Q: How does a nanobody grip a helical surface where tyrosines, a tryptophan and leucines lie among charged side chains? That is the problem posed by this site on a DUF4398 domain-containing protein from Polyangiaceae.

The target is: MGGLLLTGATGCGGSIYAITSSSASSKLETAEALGAERYAPYEFWYAKLHLHKAMEEASTADYGDAIKFAGTAEEYAEKAIVLAKQAHEGSGR

The starting nanobody is: QLQLVESGGGLVQAGGSMRLSCAASRNIKDFFFGWHRQAPGKQRELVAKIFEDLADPADSVKGRFTISRDNTKNTVYLQMNSLKVEDTAVYYCAAHEPGSAEPYWGQGTQVTVSS

A model of the two together, with the target as the first chain:
């Protein structure tokens, strides 16, 4: 959602993508702060790579695929958060 | 279980090039890989990673190092160009599988860059 002077190519897909990618990005920041790169490296990097793929698709207005990739990024960012929290509980009582 | 064997290290002059190989003992399709290095007295640091066909070199080596993989040979490569003395380190290959914090590590290969 932005105050852009657009050519009229803005559709619901762009807004859904913006919401989904923002959620994924926020969860990735949380995961990183919890040390997920160390504690859940596969899930963390899977999420980052899918968010990057989502951004590439969105740059060519392929919002269907962009939303799917951003959704996958959000899912794996959440998995990374859960795994990182579990590692902190095991180590830090 | 996955075994990783690095090769290709050695002595090279500054400005030179070298390619490292990481041979895996079985199919590498569902793993993502990283190359790490550890210089004397320093912590091990990530140099580059690759998931499927998406390569991501670290900022410190971007433009000089390229990571790639060949699934038919179960091998991951690190092409190092424009080598600098500060690139001197033991280089390790790491493989990551879903749900595990601990990667599989190779034994490492020494890269020494002389001026």

A: It has to cover greasy surfaces without leaving buried polar groups unpaired. All structures and binding outcomes here are computed, not measured. Numbering is sequential along each chain, with no antibody scheme. Each step modifies the best design so far, called the reference, and is compared with it.

Q: Is P98S, in CDR3, enhancing, neutral or detrimental for affinity?

A: Enhancing, by prediction, so it becomes the reference. Proline rests against target Y42. Serine keeps that contact and adds a hydrogen bond to target E43, the likely source of the gain. Binder F51 also picks up target W45.

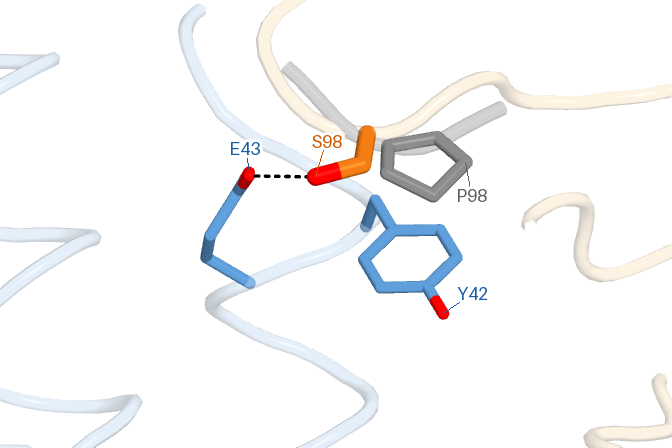
P98S beside target Y42 and E43, with the old side chain gray, the new one orange and target residues blue. These views use one predicted model apiece and draw its polar contacts as dashes; the description keeps to bonds found in a majority of the models.

Q: Is L54Y, in CDR2, harmful or helpful to the complex?

A: Roughly neutral in the model, so leucine stays. Leucine only grazes target L49 and H50, whereas tyrosine lies against L49 and H52 and hydrogen-bonds to H52. Binder F32 loses target P41, which may offset the new contacts.

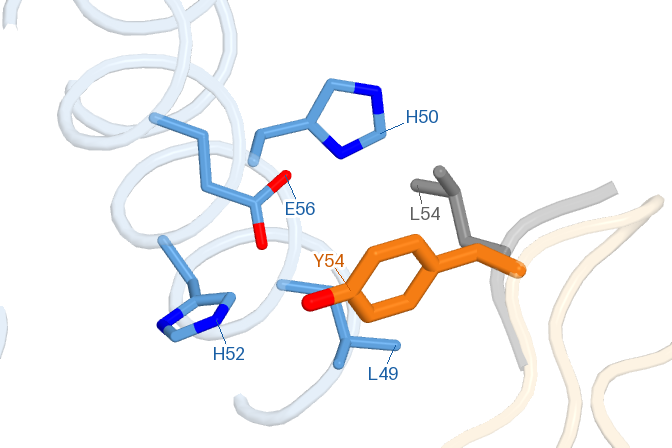
L54Y with target L49, H50, H52 and E56.

Q: Would you expect D30I in CDR1, F51H and E52D in CDR2, and S98F together to help engagement?

A: No, they should hinder it severely, and none is kept. The variant cannot be placed reliably, so its contacts are unknown. It gives up the serine that bonds to target E43 and the phenylalanine covering target Y42, W45, Y46 and L49, but no single substitution can be blamed.

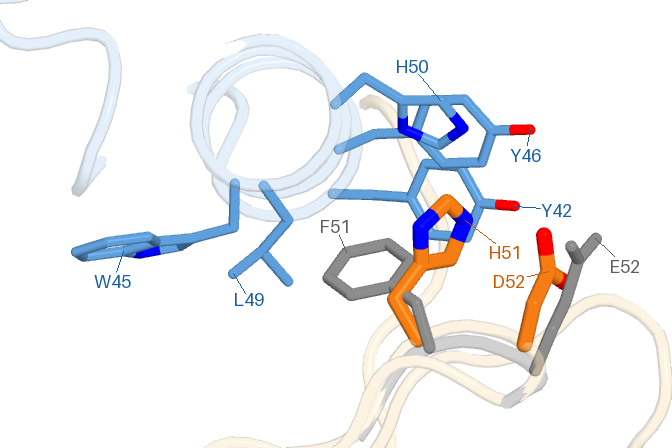
F51H and E52D overlaid on the reference pose, with target Y42, W45, Y46, L49 and H50.

Q: Does A101Y, in CDR3, make a weaker or stronger partner?

A: Weaker, the prediction says, so alanine stays. Both side chains touch target Y39. The ring finds no new partner while binder F32 loses target W45, suggesting that the bulk disturbs the fit nearby.

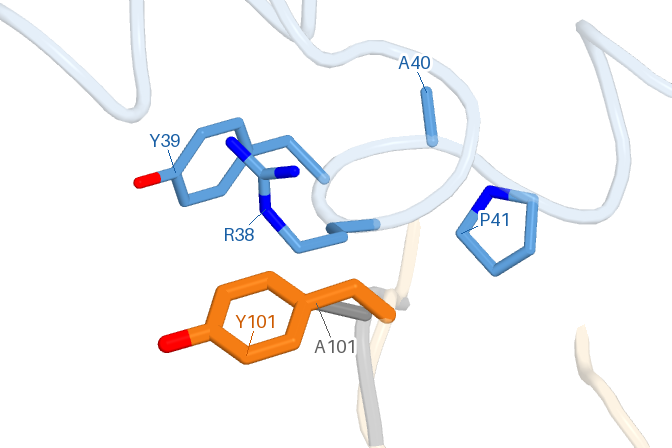
A101Y with target R38, Y39, A40 and P41.

Q: How would you classify the combined effect of D30F, K49Y, S98M and A101W?

A: As strongly detrimental to predicted affinity, and the reference stands. No dependable binding geometry emerges. Larger side chains replace the CDR2 lysine on target W45, the serine bonded to target E43 and the alanine on target Y39. Crowding is plausible, though the effects cannot be separated.

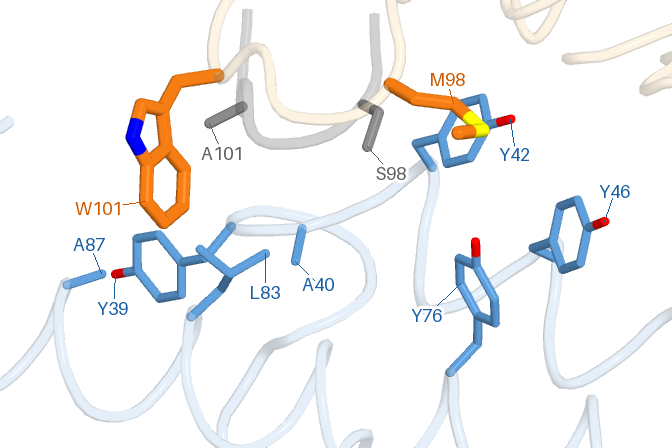
A101W and S98M overlaid on the reference pose, with target Y39, A40, Y42, Y46, Y76, L83 and A87.

Q: Is K49F alone harmful or helpful?

A: Harmful, as computed, so lysine stays. Lysine lies against target W45, whereas phenylalanine meets target L49 instead. Binder L46, L54 and D56 gain contacts, but F32 loses target P41, and F51 loses target W45 and L49. Lysine's flexible chain and positive charge may suit the tryptophan ring better.

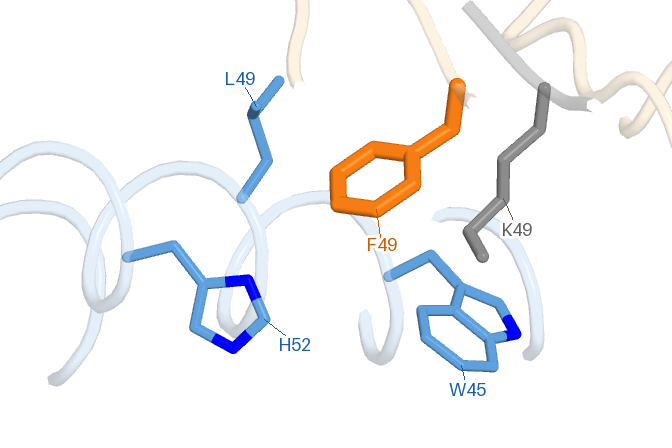
K49F with target W45, L49 and H52.

Q: Should F32L, in CDR1, help the binder engage?

A: Yes, it is predicted to help greatly, and it joins S98 in the reference. Phenylalanine touches target P41, Y42 and W45, while leucine sits against Y42, W45, Y46 and L49. Binder F51 loses target W45 and L49, but framework L46 gains target W45, binder L54 gains target H50, and binder D56 hydrogen-bonds to target H52. The smaller, branched side chain may let the surfaces settle together more closely.

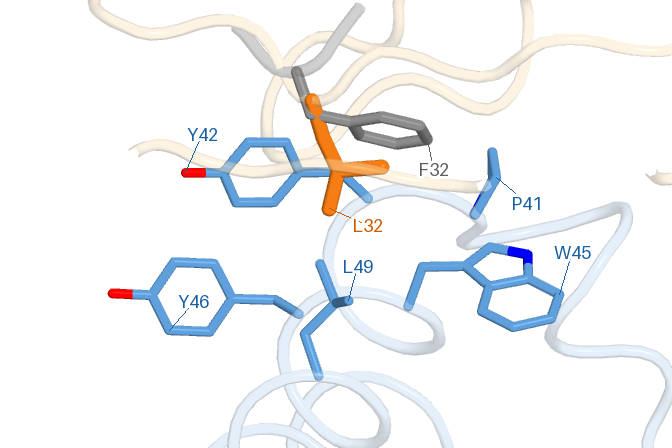
F32L with target P41, Y42, W45, Y46 and L49.

Q: Is a variant with F51L and D56A in CDR2, plus A101P and E102P in CDR3, weaker or stronger?

A: Weaker, it appears from the model, and it is dropped. L51 still touches target Y42 and Y46, but A56 loses the bond to target H52 and P101 leaves target Y39. Position 102 has no stable contact either way. Binder S100 gains a bond to the backbone of target Y39, which apparently does not make up for the losses.

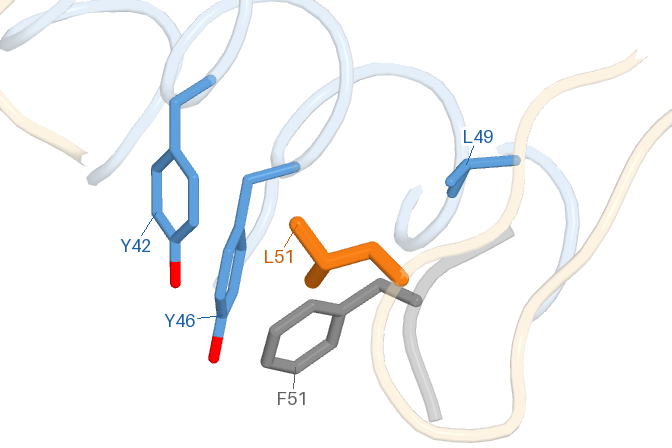
F51L with target Y42, Y46 and L49.

Q: Is S98I enhancing, neutral or detrimental?

A: Strongly detrimental in the prediction, so serine stays. Isoleucine still contacts target Y42, but its side chain cannot hydrogen-bond to target E43. Putting a bulkier hydrocarbon beside that carboxylate is probably costly.

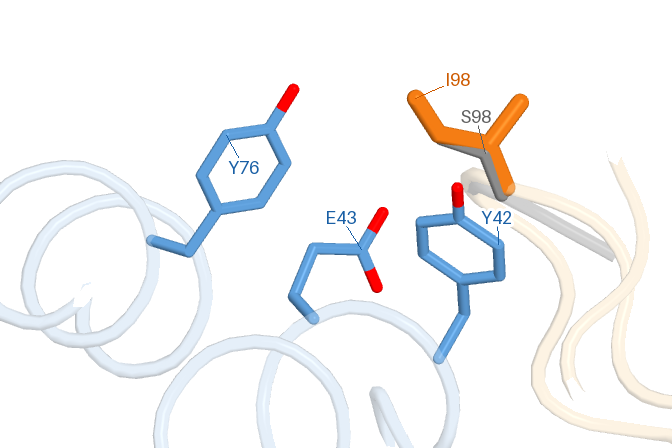
S98I with target Y42, E43 and Y76.

Q: Does D56A by itself harm or help the complex?

A: Neither; it is computed to be roughly neutral and is not kept. Aspartate touches target L49 and bonds to target H52, while alanine merely brushes L49. Binder K49 gains contact with that leucine. The hydrogen bond seems dispensable, perhaps because water can replace it.

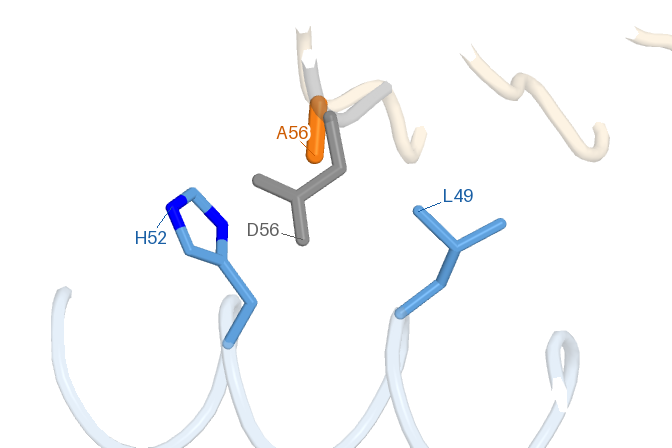
D56A with target L49 and H52.

Q: Would you expect D30N, L32N, L54V and S98Y to help engagement?

A: No, they are expected to hinder it greatly and are discarded. The model finds no trustworthy placement. Polar asparagine replaces the leucine among the target's aromatic rings, valine shortens the side chain on target L49, H50 and K53, and tyrosine replaces the small partner of target E43. Any of these could contribute.

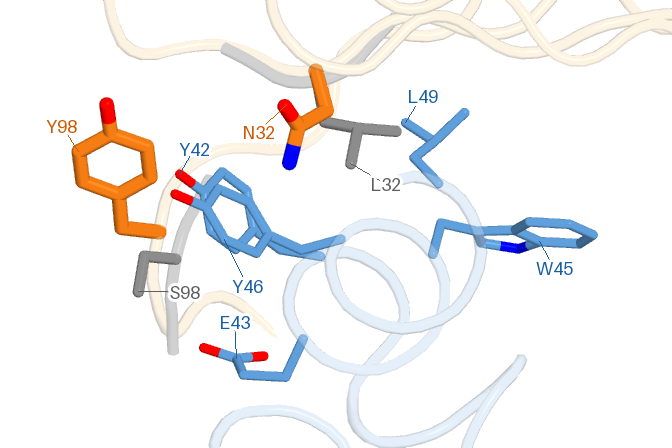
S98Y and L32N overlaid on the reference pose, with target Y42, E43, W45, Y46 and L49.

Q: Does A55T in CDR2, with H96N, E97Q and S98P in CDR3, give a weaker or stronger partner?

A: Weaker, by prediction, leaving the reference unchanged. Binder positions 55 and 97 remain marginal. N96 keeps target P41 but loses Y42, and binder L32 loses target Y46 and L49. Restoring proline removes the bond to target E43, a cost consistent with earlier steps, although this one does not isolate it.

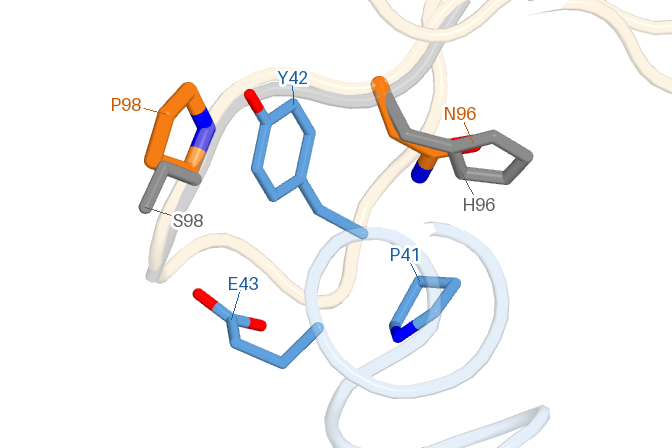
H96N and S98P with target P41, Y42 and E43.

Q: How would you classify S100Y, in CDR3?

A: Neutral for predicted affinity, so the reference stands. Serine and tyrosine both just skim target P41, and the ring seems to have little to lean on.

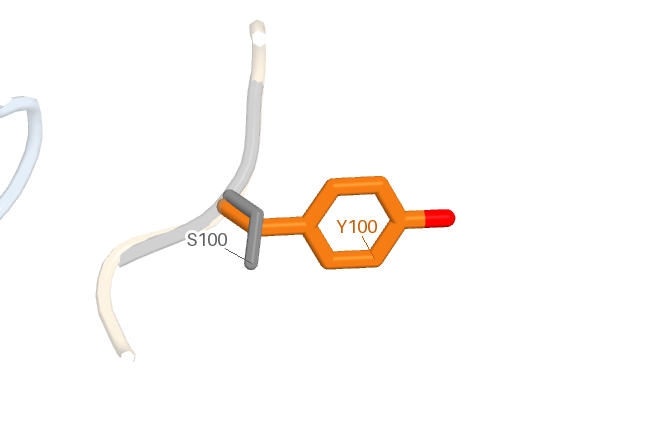
S100Y, with no target residue near enough to draw.

Q: Are F51V and P57A in CDR2, together with H96N and S100Y, harmful or helpful?

A: Helpful, as modelled, and all four enter the reference. Valine keeps phenylalanine's contacts with target Y42 and Y46, and neighbouring binder E52 now rests against Y46 and hydrogen-bonds to it. A57 has no stable contact, N96 holds target P41 without Y42, and Y100 stays peripheral. Binder L32 trades target Y46 and L49 for P41, and D56 loses its bond to target H52. The smaller valine may make room for E52, but the credit belongs to the set.

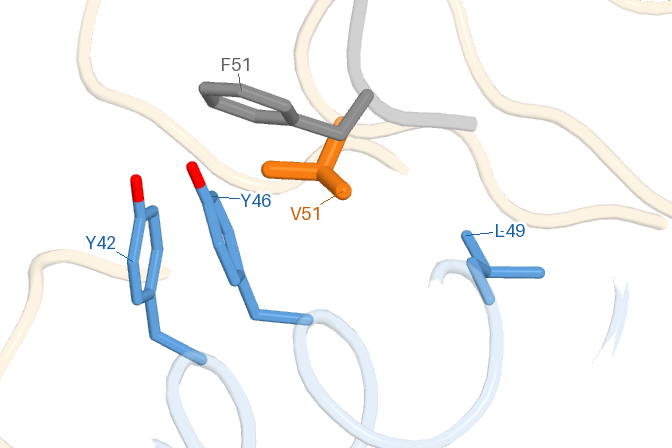
F51V with target Y42, Y46 and L49.

Q: Should K49F, A55G, D56E and S98T help engagement?

A: No, they are predicted to hinder it and are not kept. F49 still touches target W45, and T98 retains target Y42 and the bond to E43. G55 loses only a faint contact, while E56 gains packing against target L49 and a bond to H52. These contacts do not explain the decline.

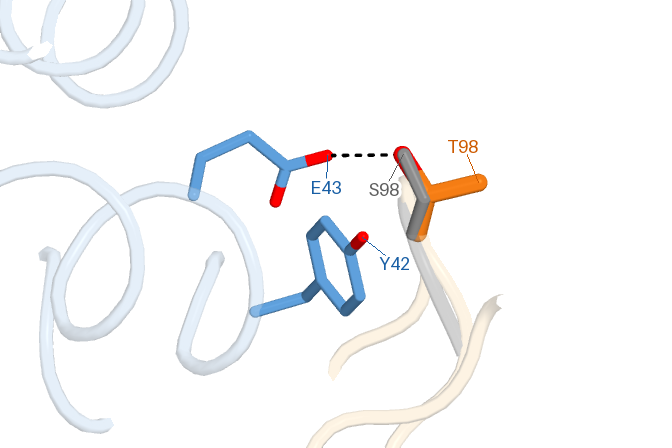
S98T with target Y42 and E43.

Q: Is the N96S variant a weaker or stronger partner?

A: Apparently neither, according to the prediction, so asparagine stays. Both small polar side chains touch target P41, which suggests that this contact does not need the amide.

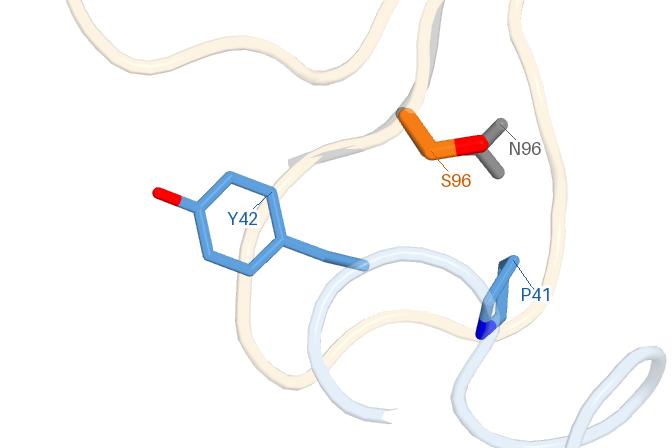
N96S with target P41 and Y42.

Q: Which design comes out best overall?

A: The one carrying F32L, F51V, P57A, H96N, P98S and S100Y. It is predicted to be a far better partner than the starting nanobody, and its interface is modelled with confidence.

Its sequence is: QLQLVESGGGLVQAGGSMRLSCAASRNIKDFLFGWHRQAPGKQRELVAKIVEDLADAADSVKGRFTISRDNTKNTVYLQMNSLKVEDTAVYYCAANESGYAEPYWGQGTQVTVSS

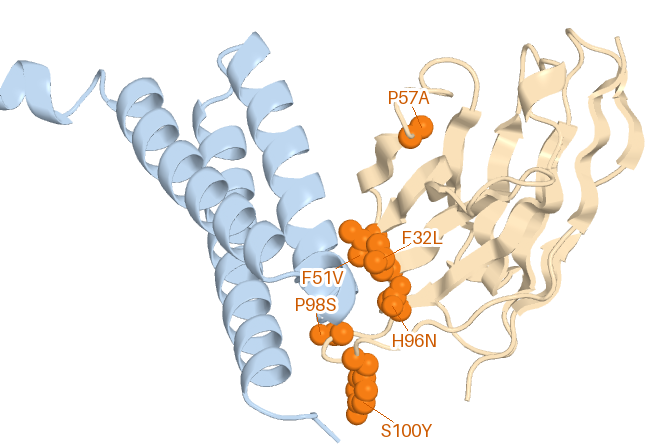
The final complex, with the target pale blue, the binder pale orange and side chains that differ from the start as orange spheres.

Q: What does this target want from a binder?

A: The predictions most clearly favor leucine over phenylalanine at binder position 32, against target P41, Y42 and W45, and serine at 98, touching target Y42 and hydrogen-bonding to E43. Single substitutions support both. They also favor lysine over phenylalanine at binder 49, on target W45, and alanine over tyrosine at 101, on target Y39.

Other contacts have less individual support. Binder V51 covers target Y42 and Y46, binder E52 bonds to that Y46, and the backbone of binder G99 bonds to target E43. Binder L46 meets target W45, and L54 meets target L49, H50 and K53. Binder positions 54, 56, 96 and 100 each tolerate the single substitution tried.

The predictions argue against proline or a bulky hydrophobic residue at 98, and against adding aromatic rings simply because the target is rich in them. They favor compact hydrophobic side chains among the target's rings, with a small hydrogen-bond donor beside its E43.